Fitting a nanobody to a charged surface on a Shigella protein

A surface crowded with both acidic and basic side chains is an awkward thing to bind. Water already satisfies these groups, so a binder must replace what it displaces, and a charge that attracts one residue may repel the next. That is the problem posed here by a leucine-rich repeat domain-containing protein from Shigella.

Target sequence: MLPINNNFSLSQNSFYNTISGTYADYFSAWDKWEKQALPGEERDEAVSRLKECLINNSDELRLDRLNLSSLPDNLPAQITLLNVSYNQLTNLP

Starting nanobody (VHH): QVQLQESGGGLVQSGGSLRLSCAASRNIFDFYRMGWYRQAPGNQRELVASIAKSGRTQYVDSVKGRFTISRDIAENTVYLQMNSLNPEDTAVYYCKGKGRERGYSVEYWGKGTQVTVSS

Co-folded model of the target and the binder:
Amino acid sequence: MLPINNNFSLSQNSFYNTISGTYADYFSAWDKWEKQALPGEERDEAVSRLKECLINNSDELRLDRLNLSSLPDNLPAQITLLNVSYNQLTNLP
Amino acid sequence: QVQLQESGGGLVQSGGSLRLSCAASRNIFDFYRMGWYRQAPGNQRELVASIAKSGRTQYVDSVKGRFTISRDIAENTVYLQMNSLNPEDTAVYYCKGKGRERGYSVEYWGKGTQVTVSS
């Protein structure tokens, strides 16, 4: 149970920082992958969807039509559906 | 329905400048990326420049340093400033909006505006 007092904002921020810290390796790897984007790749939108998927614990991840040449090594483990249609992928993980 | 309307095309001498406008019928932040494409006769459409919701821009190498994509959020308009034009820039220029509908990627196109650069 999260604490309830005038430090709730700090404790809630600490809770989100703990969740973010648990996800830190994902976010770090995804941000590095984004910086390696080739011209025309929309890795910035892909990372936004990856983060949304992880934070919301979504079971679907749609990375279609983003001109991707690769996927990052770490996809959210809870997904059961991955849509990567209309990209330029040579290998899937 | 989404509509994109380009304007600002025309005839210009080599070395000149033009500014293209793309007015959107909805908030441009509904698109995760907007951009300009061009198509010369006999060629496929190619990306010229794009701007993400975050403001991050991309350019094809042939226009870097000469073209600038920008936006005016209050006017729901995306611009392409084209400087130092040369005849190879002659094409129909199309505005494109890339959005997301219930998780699906969707694309919207304008009807295009002609740019002609004379030598």

All structures and outcomes are computed, not measured, with each effect judged from a modelled interface. Numbering runs sequentially along each chain rather than following an antibody scheme. Mutations are always in the nanobody, and each variant is built on and compared with the incumbent, the best design so far. The first incumbent is the starting sequence, which has no reliably predicted binding position.

The first variant combines R100Y and Y104T in CDR3 and is predicted to impair binding. It trades a positive charge for a ring at one position and gives up a ring at the other. Neither it nor the incumbent docks convincingly, so contacts cannot explain the difference.

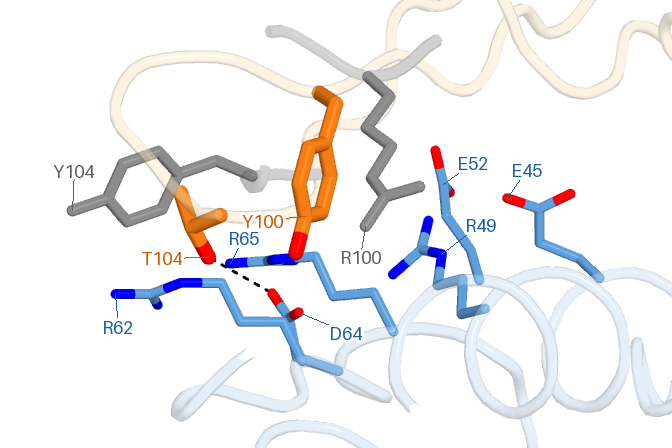
R100Y and Y104T near target Glu45, Arg49, Arg62 and Asp64, with old side chains in gray, new ones in orange and target residues in blue. Only one of the repeated predictions is pictured each time, with dashes for its possible hydrogen bonds; the text goes by what most predictions agree on, which may be fewer bonds.

R33A in CDR1, paired with Q58S in CDR2, underperforms in silico. Both side chains get shorter and a positive charge disappears, while the nanobody's placement remains uncertain.

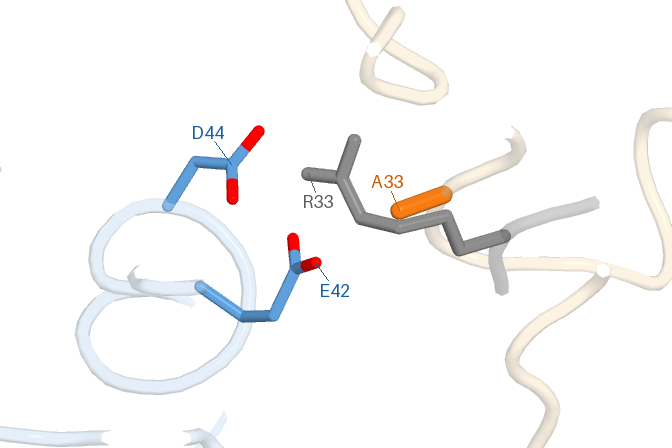
R33A beside target Glu42 and Asp44.

R100W with G103D is a predicted loss. CDR3 becomes more acidic and gives up a flexible glycine, but there is no trustworthy complex in which to trace the effect.

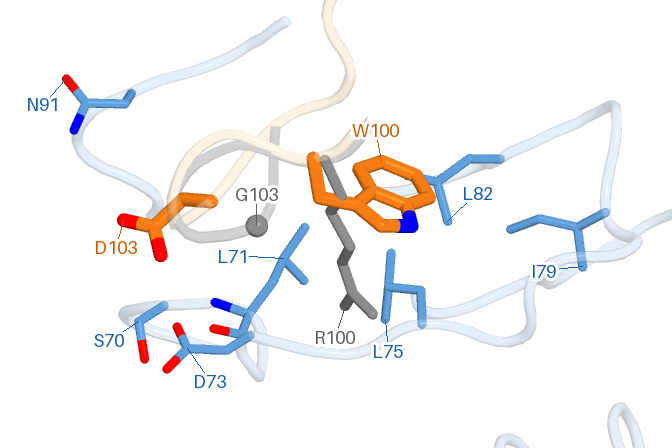
R100W and G103D near target Leu71, Asp73, Leu75 and Ile79, with the old binder laid onto the new pose.

Together, R100Y, Y104H and S105D are predicted to be harmful, and the docking is still unsettled. Every variant lacking the nanobody's Arg100 has fared worse so far, though always with other mutations present.

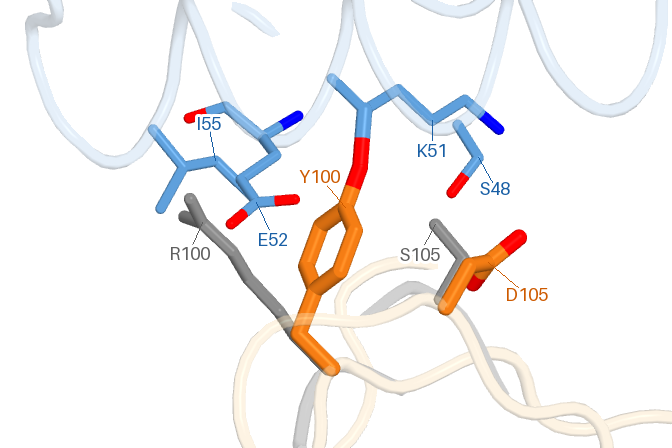
S105D and R100Y near target Ser48, Lys51, Glu52 and Ile55, with the old binder laid onto the new pose.

R33K alone is predicted to impair binding. Lysine keeps the charge of arginine but offers fewer hydrogen-bond donors. Without a dependable pose, it is unclear whether that matters, and the starting sequence remains the incumbent.

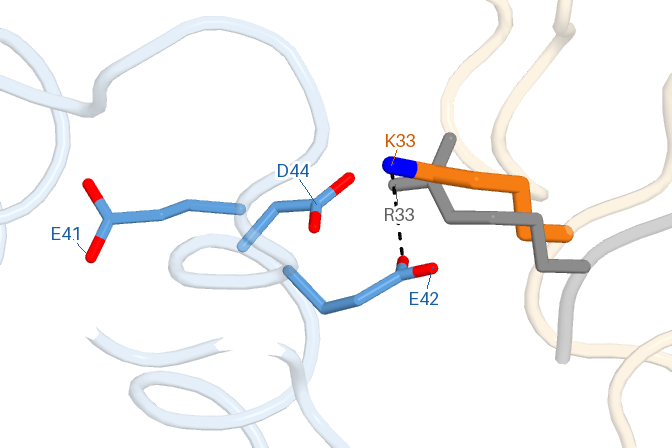
R33K beside target Glu41, Glu42 and Asp44.

Y32F in CDR1 is predicted to improve binding and becomes the incumbent. Removing just a hydroxyl gives the nanobody a well-defined position, with Phe32 resting against the target's Glu45 and Leu66. Leucine and the carbon stem of glutamate can offer a small nonpolar patch amid the charges. A plain ring probably suits it because a hydroxyl would have to shed water and find a new partner.

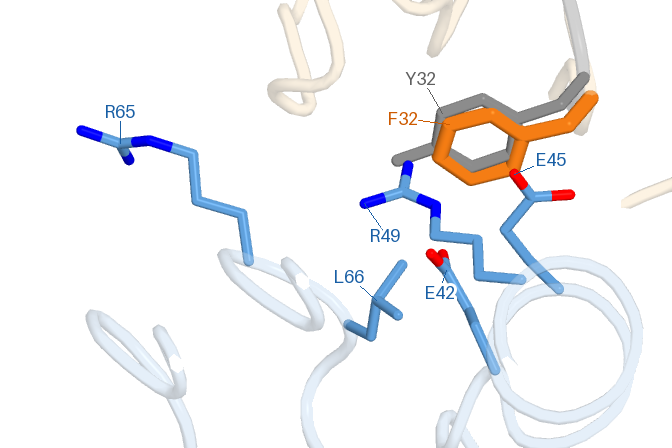
Y32F among target Glu42, Glu45, Arg49, Arg65 and Leu66.

F32Y with Y104H underperforms in silico. In the incumbent, Phe32 covers its patch while Tyr104 lies against target Arg62 and Asp64, hydrogen-bonding to the arginine. With the mutations, the pose becomes unreliable again. This fits a preference for phenylalanine at 32, although His104 may share the blame.

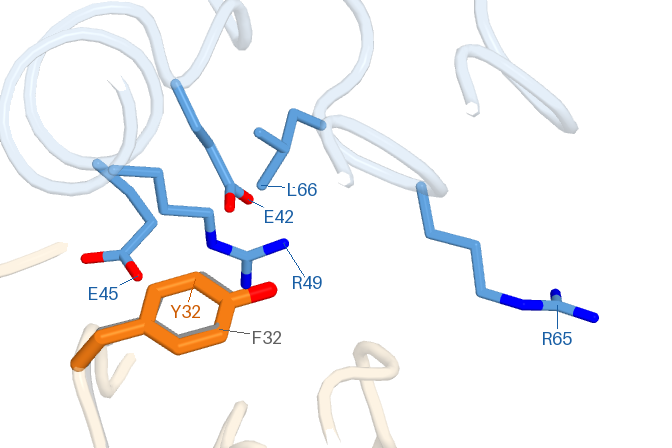
F32Y among target Glu42, Glu45, Arg49, Arg65 and Leu66.

The combination of F29S, R33S and Y104S is a predicted gain, and all three carry forward. Position 29 in CDR1 has no consistent contact before or after. Ser33 replaces the salt bridges from Arg33 to target Glu42 and Asp44 with a hydrogen bond to Glu42. Ser104 gives up the ring's packing but keeps the hydrogen bond to target Arg62.

Unchanged nanobody residues also gain contacts: Phe32 reaches target Glu42, Arg100 forms a salt bridge with target Glu45, and the Gly103 backbone hydrogen-bonds to target Arg49. Smaller side chains may let the loops settle better, but no single mutation can be credited.

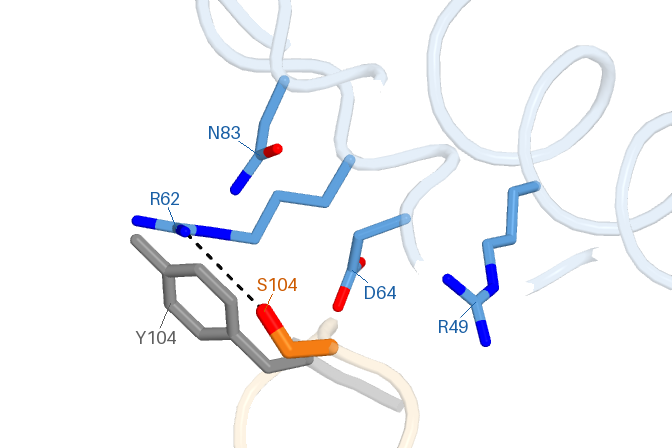
Y104S near target Arg49, Arg62, Asp64 and Asn83.

R100H with S105W brings a large predicted loss. The incumbent's Arg100 pairs with Glu45 and Glu52 on a target helix, despite lying close to the like-charged Arg49. Its Ser105 hydrogen-bonds to that arginine and to target Asp64, partly through backbone groups, and nestles against Asp64 and Arg65. The variant no longer docks reliably. Histidine is shorter than arginine and mostly neutral, and tryptophan is probably too bulky for the serine's place, so either could be responsible.

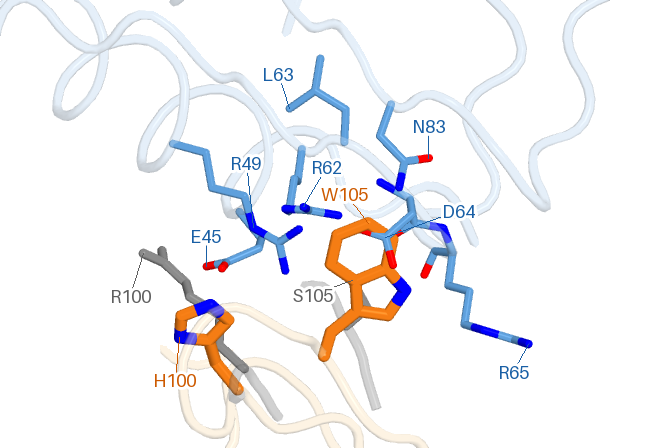
S105W and R100H near target Glu45, Arg49, Asp64 and Arg65, with the variant laid onto the earlier design's pose.

A52R and Q58S, both in CDR2, outperform the incumbent in silico and are retained. Ala52 only grazes target Asp44, whereas Arg52 forms a salt bridge with it, lies against Glu42 and hydrogen-bonds to the Glu41 backbone. A long, positive side chain seems well matched to this acidic stretch. The predicted gain comes even though Ser58 loses the glutamine's packing on target Pro39 and its hydrogen bond to the Gly40 backbone, and Ser104 releases target Arg62.

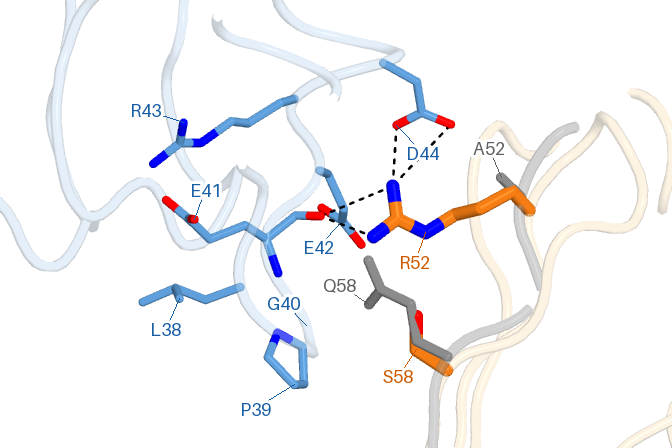
A52R and Q58S along the target stretch from Leu38 to Asp44.

R56Y in CDR2 with G103T in CDR3 is predicted to impair binding severely. The salt bridge from Arg56 to target Glu34 disappears, and Tyr56 finds no lasting partner. Thr103 loses the glycine's backbone hydrogen bond to target Arg49 and merely brushes Arg49, Arg62 and Asp64.

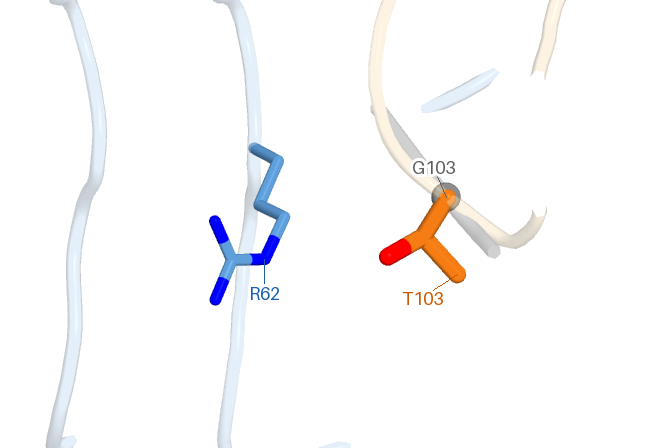
G103T beside target Arg62.

At the same positions, R56I with G103A is predicted to be harmless, ranking about level with the incumbent, and is not adopted. It loses the same salt bridge and backbone hydrogen bond, so those losses alone do not explain the previous result. The branched threonine may strain CDR3 where alanine fits, or tyrosine may be unwelcome at 56.

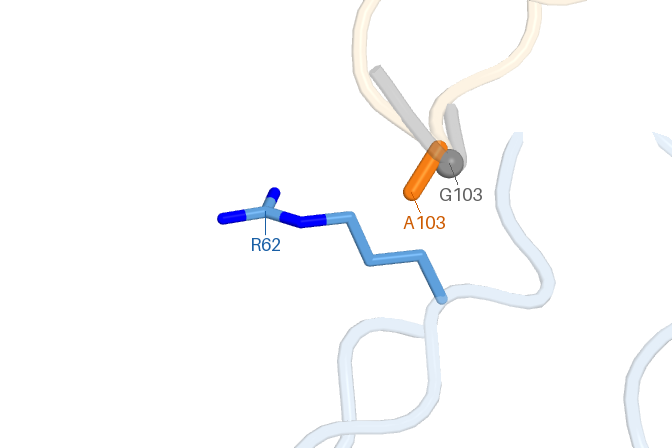
G103A beside target Arg62.

R100K, R102F and S105T together leave predicted binding essentially unchanged, and the incumbent stays. Lys100 keeps the salt bridge to target Glu52 and the packing on Arg49, but loses the arginine's links to Glu45 and Ser48. Position 102 only skims target Arg62 with either side chain, and Thr105 reproduces the serine's contacts. Lysine thus appears workable at 100, unless the other mutations mask a cost.

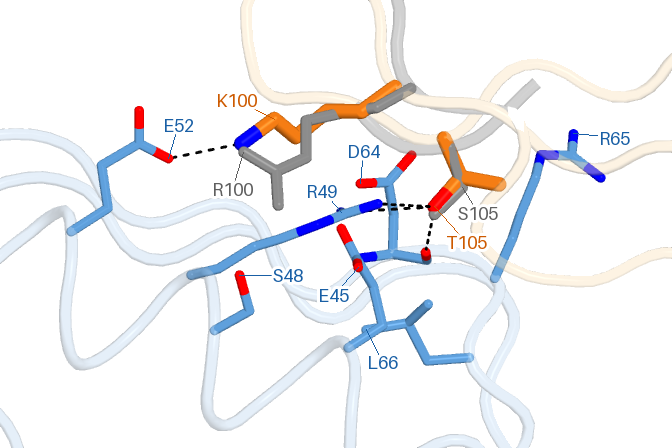
S105T and R100K near target Glu45, Ser48, Arg49, Glu52, Asp64 and Arg65.

S58N with S105T is predicted to be helpful and gives a new incumbent. Asn58 lightly touches target Pro39 as well as the Gly40 that serine grazed. Thr105 keeps the hydrogen bonds to target Arg49 and Asp64 and the packing on Asp64 and Arg65. These nearly identical contacts do not account for the gain, and since Thr105 also appeared in a neutral variant, it cannot be given the credit.

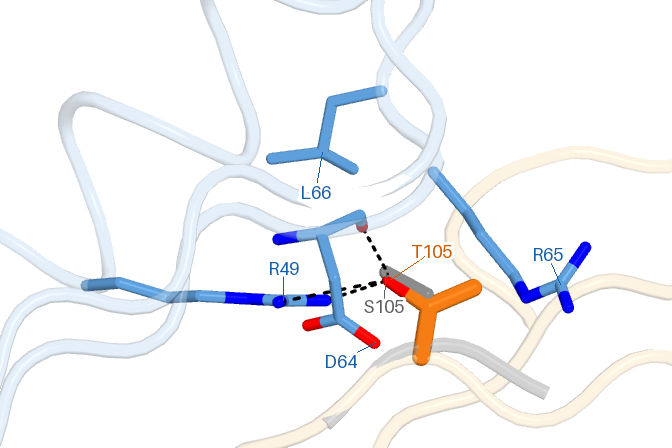
S105T among target Arg49, Asp64, Arg65 and Leu66.

The reversion R52A underperforms by a wide margin in silico. Alanine cannot maintain the arginine's contacts with target Glu41, Glu42 and Asp44. Farther away, the nanobody's Glu107 loses its salt bridge and packing with target Arg65, and the return of the hydrogen bond from Ser104 to target Arg62 does not compensate. Because only one residue changes, this variant isolates the value of Arg52, which seems to steady the interface beyond its own neighbors.

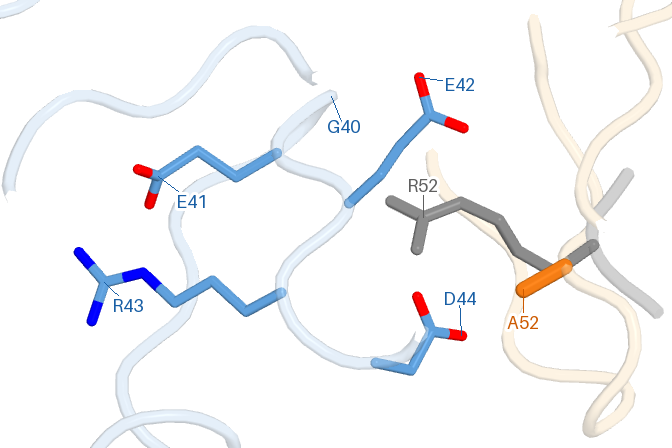
R52A beside target Glu41, Glu42 and Asp44.

K98Y in CDR3 is predicted to be very harmful. Lys98 ties together separate target loops, forming a salt bridge with Glu42 and a hydrogen bond to the Arg65 backbone. With tyrosine there, the nanobody has no dependable pose. A rigid, neutral ring presumably cannot stand in for a flexible chain with a charged tip.

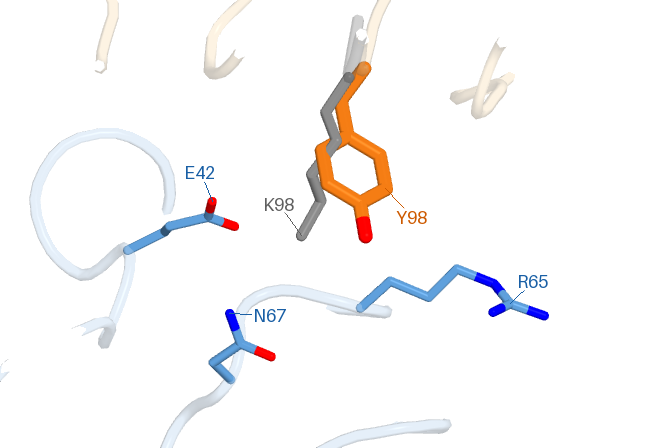
K98Y near target Glu42, Arg65 and Asn67, with the variant laid onto the earlier design's pose.

The best design overall is the incumbent established by S58N and S105T. Relative to the start it carries F29S, Y32F, R33S, A52R, Q58N, Y104S and S105T. It has a confidently modelled interface and is predicted to bind far better.

Final sequence: QVQLQESGGGLVQSGGSLRLSCAASRNISDFFSMGWYRQAPGNQRELVASIRKSGRTNYVDSVKGRFTISRDIAENTVYLQMNSLNPEDTAVYYCKGKGRERGSTVEYWGKGTQVTVSS

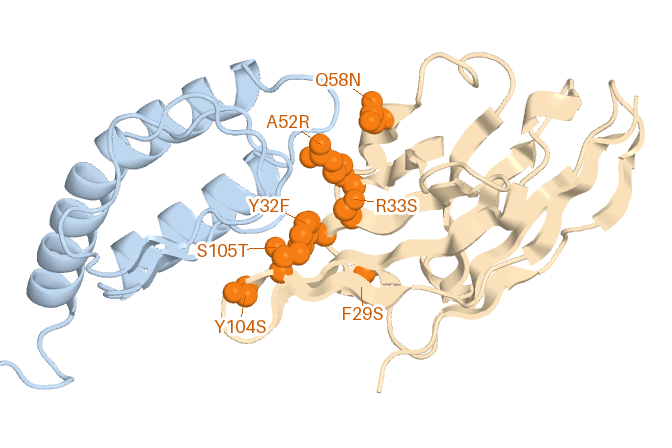
The final complex, with the target in pale blue, the nanobody in pale orange and side chains that differ from the start as orange spheres.

Against this target, the predictions favor long positive side chains placed at particular acidic groups: the nanobody's Arg52 at target Asp44, Lys98 at target Glu42, and Arg100, or possibly lysine, toward target Glu52. The nanobody's Glu107 supplies the opposite charge for target Arg65. Among these charges, the predictions favor a hydroxyl-free ring, Phe32, against target Glu42, Glu45 and Leu66. Small polar residues complete the fit, with Ser33 facing target Glu42 and threonine or serine at 105 facing target Arg49 and Asp64.

The clearest choices to avoid in the nanobody are tyrosine at 32 or 98 and alanine at 52. Evidence from combined mutations also argues, less firmly, against bulk at 105, anything larger than alanine at 103 and loss of the positive charge at 100. Salt bridges at 33 and 56 appear dispensable, so the predictions reward where a charge sits more than how many ion pairs a design makes.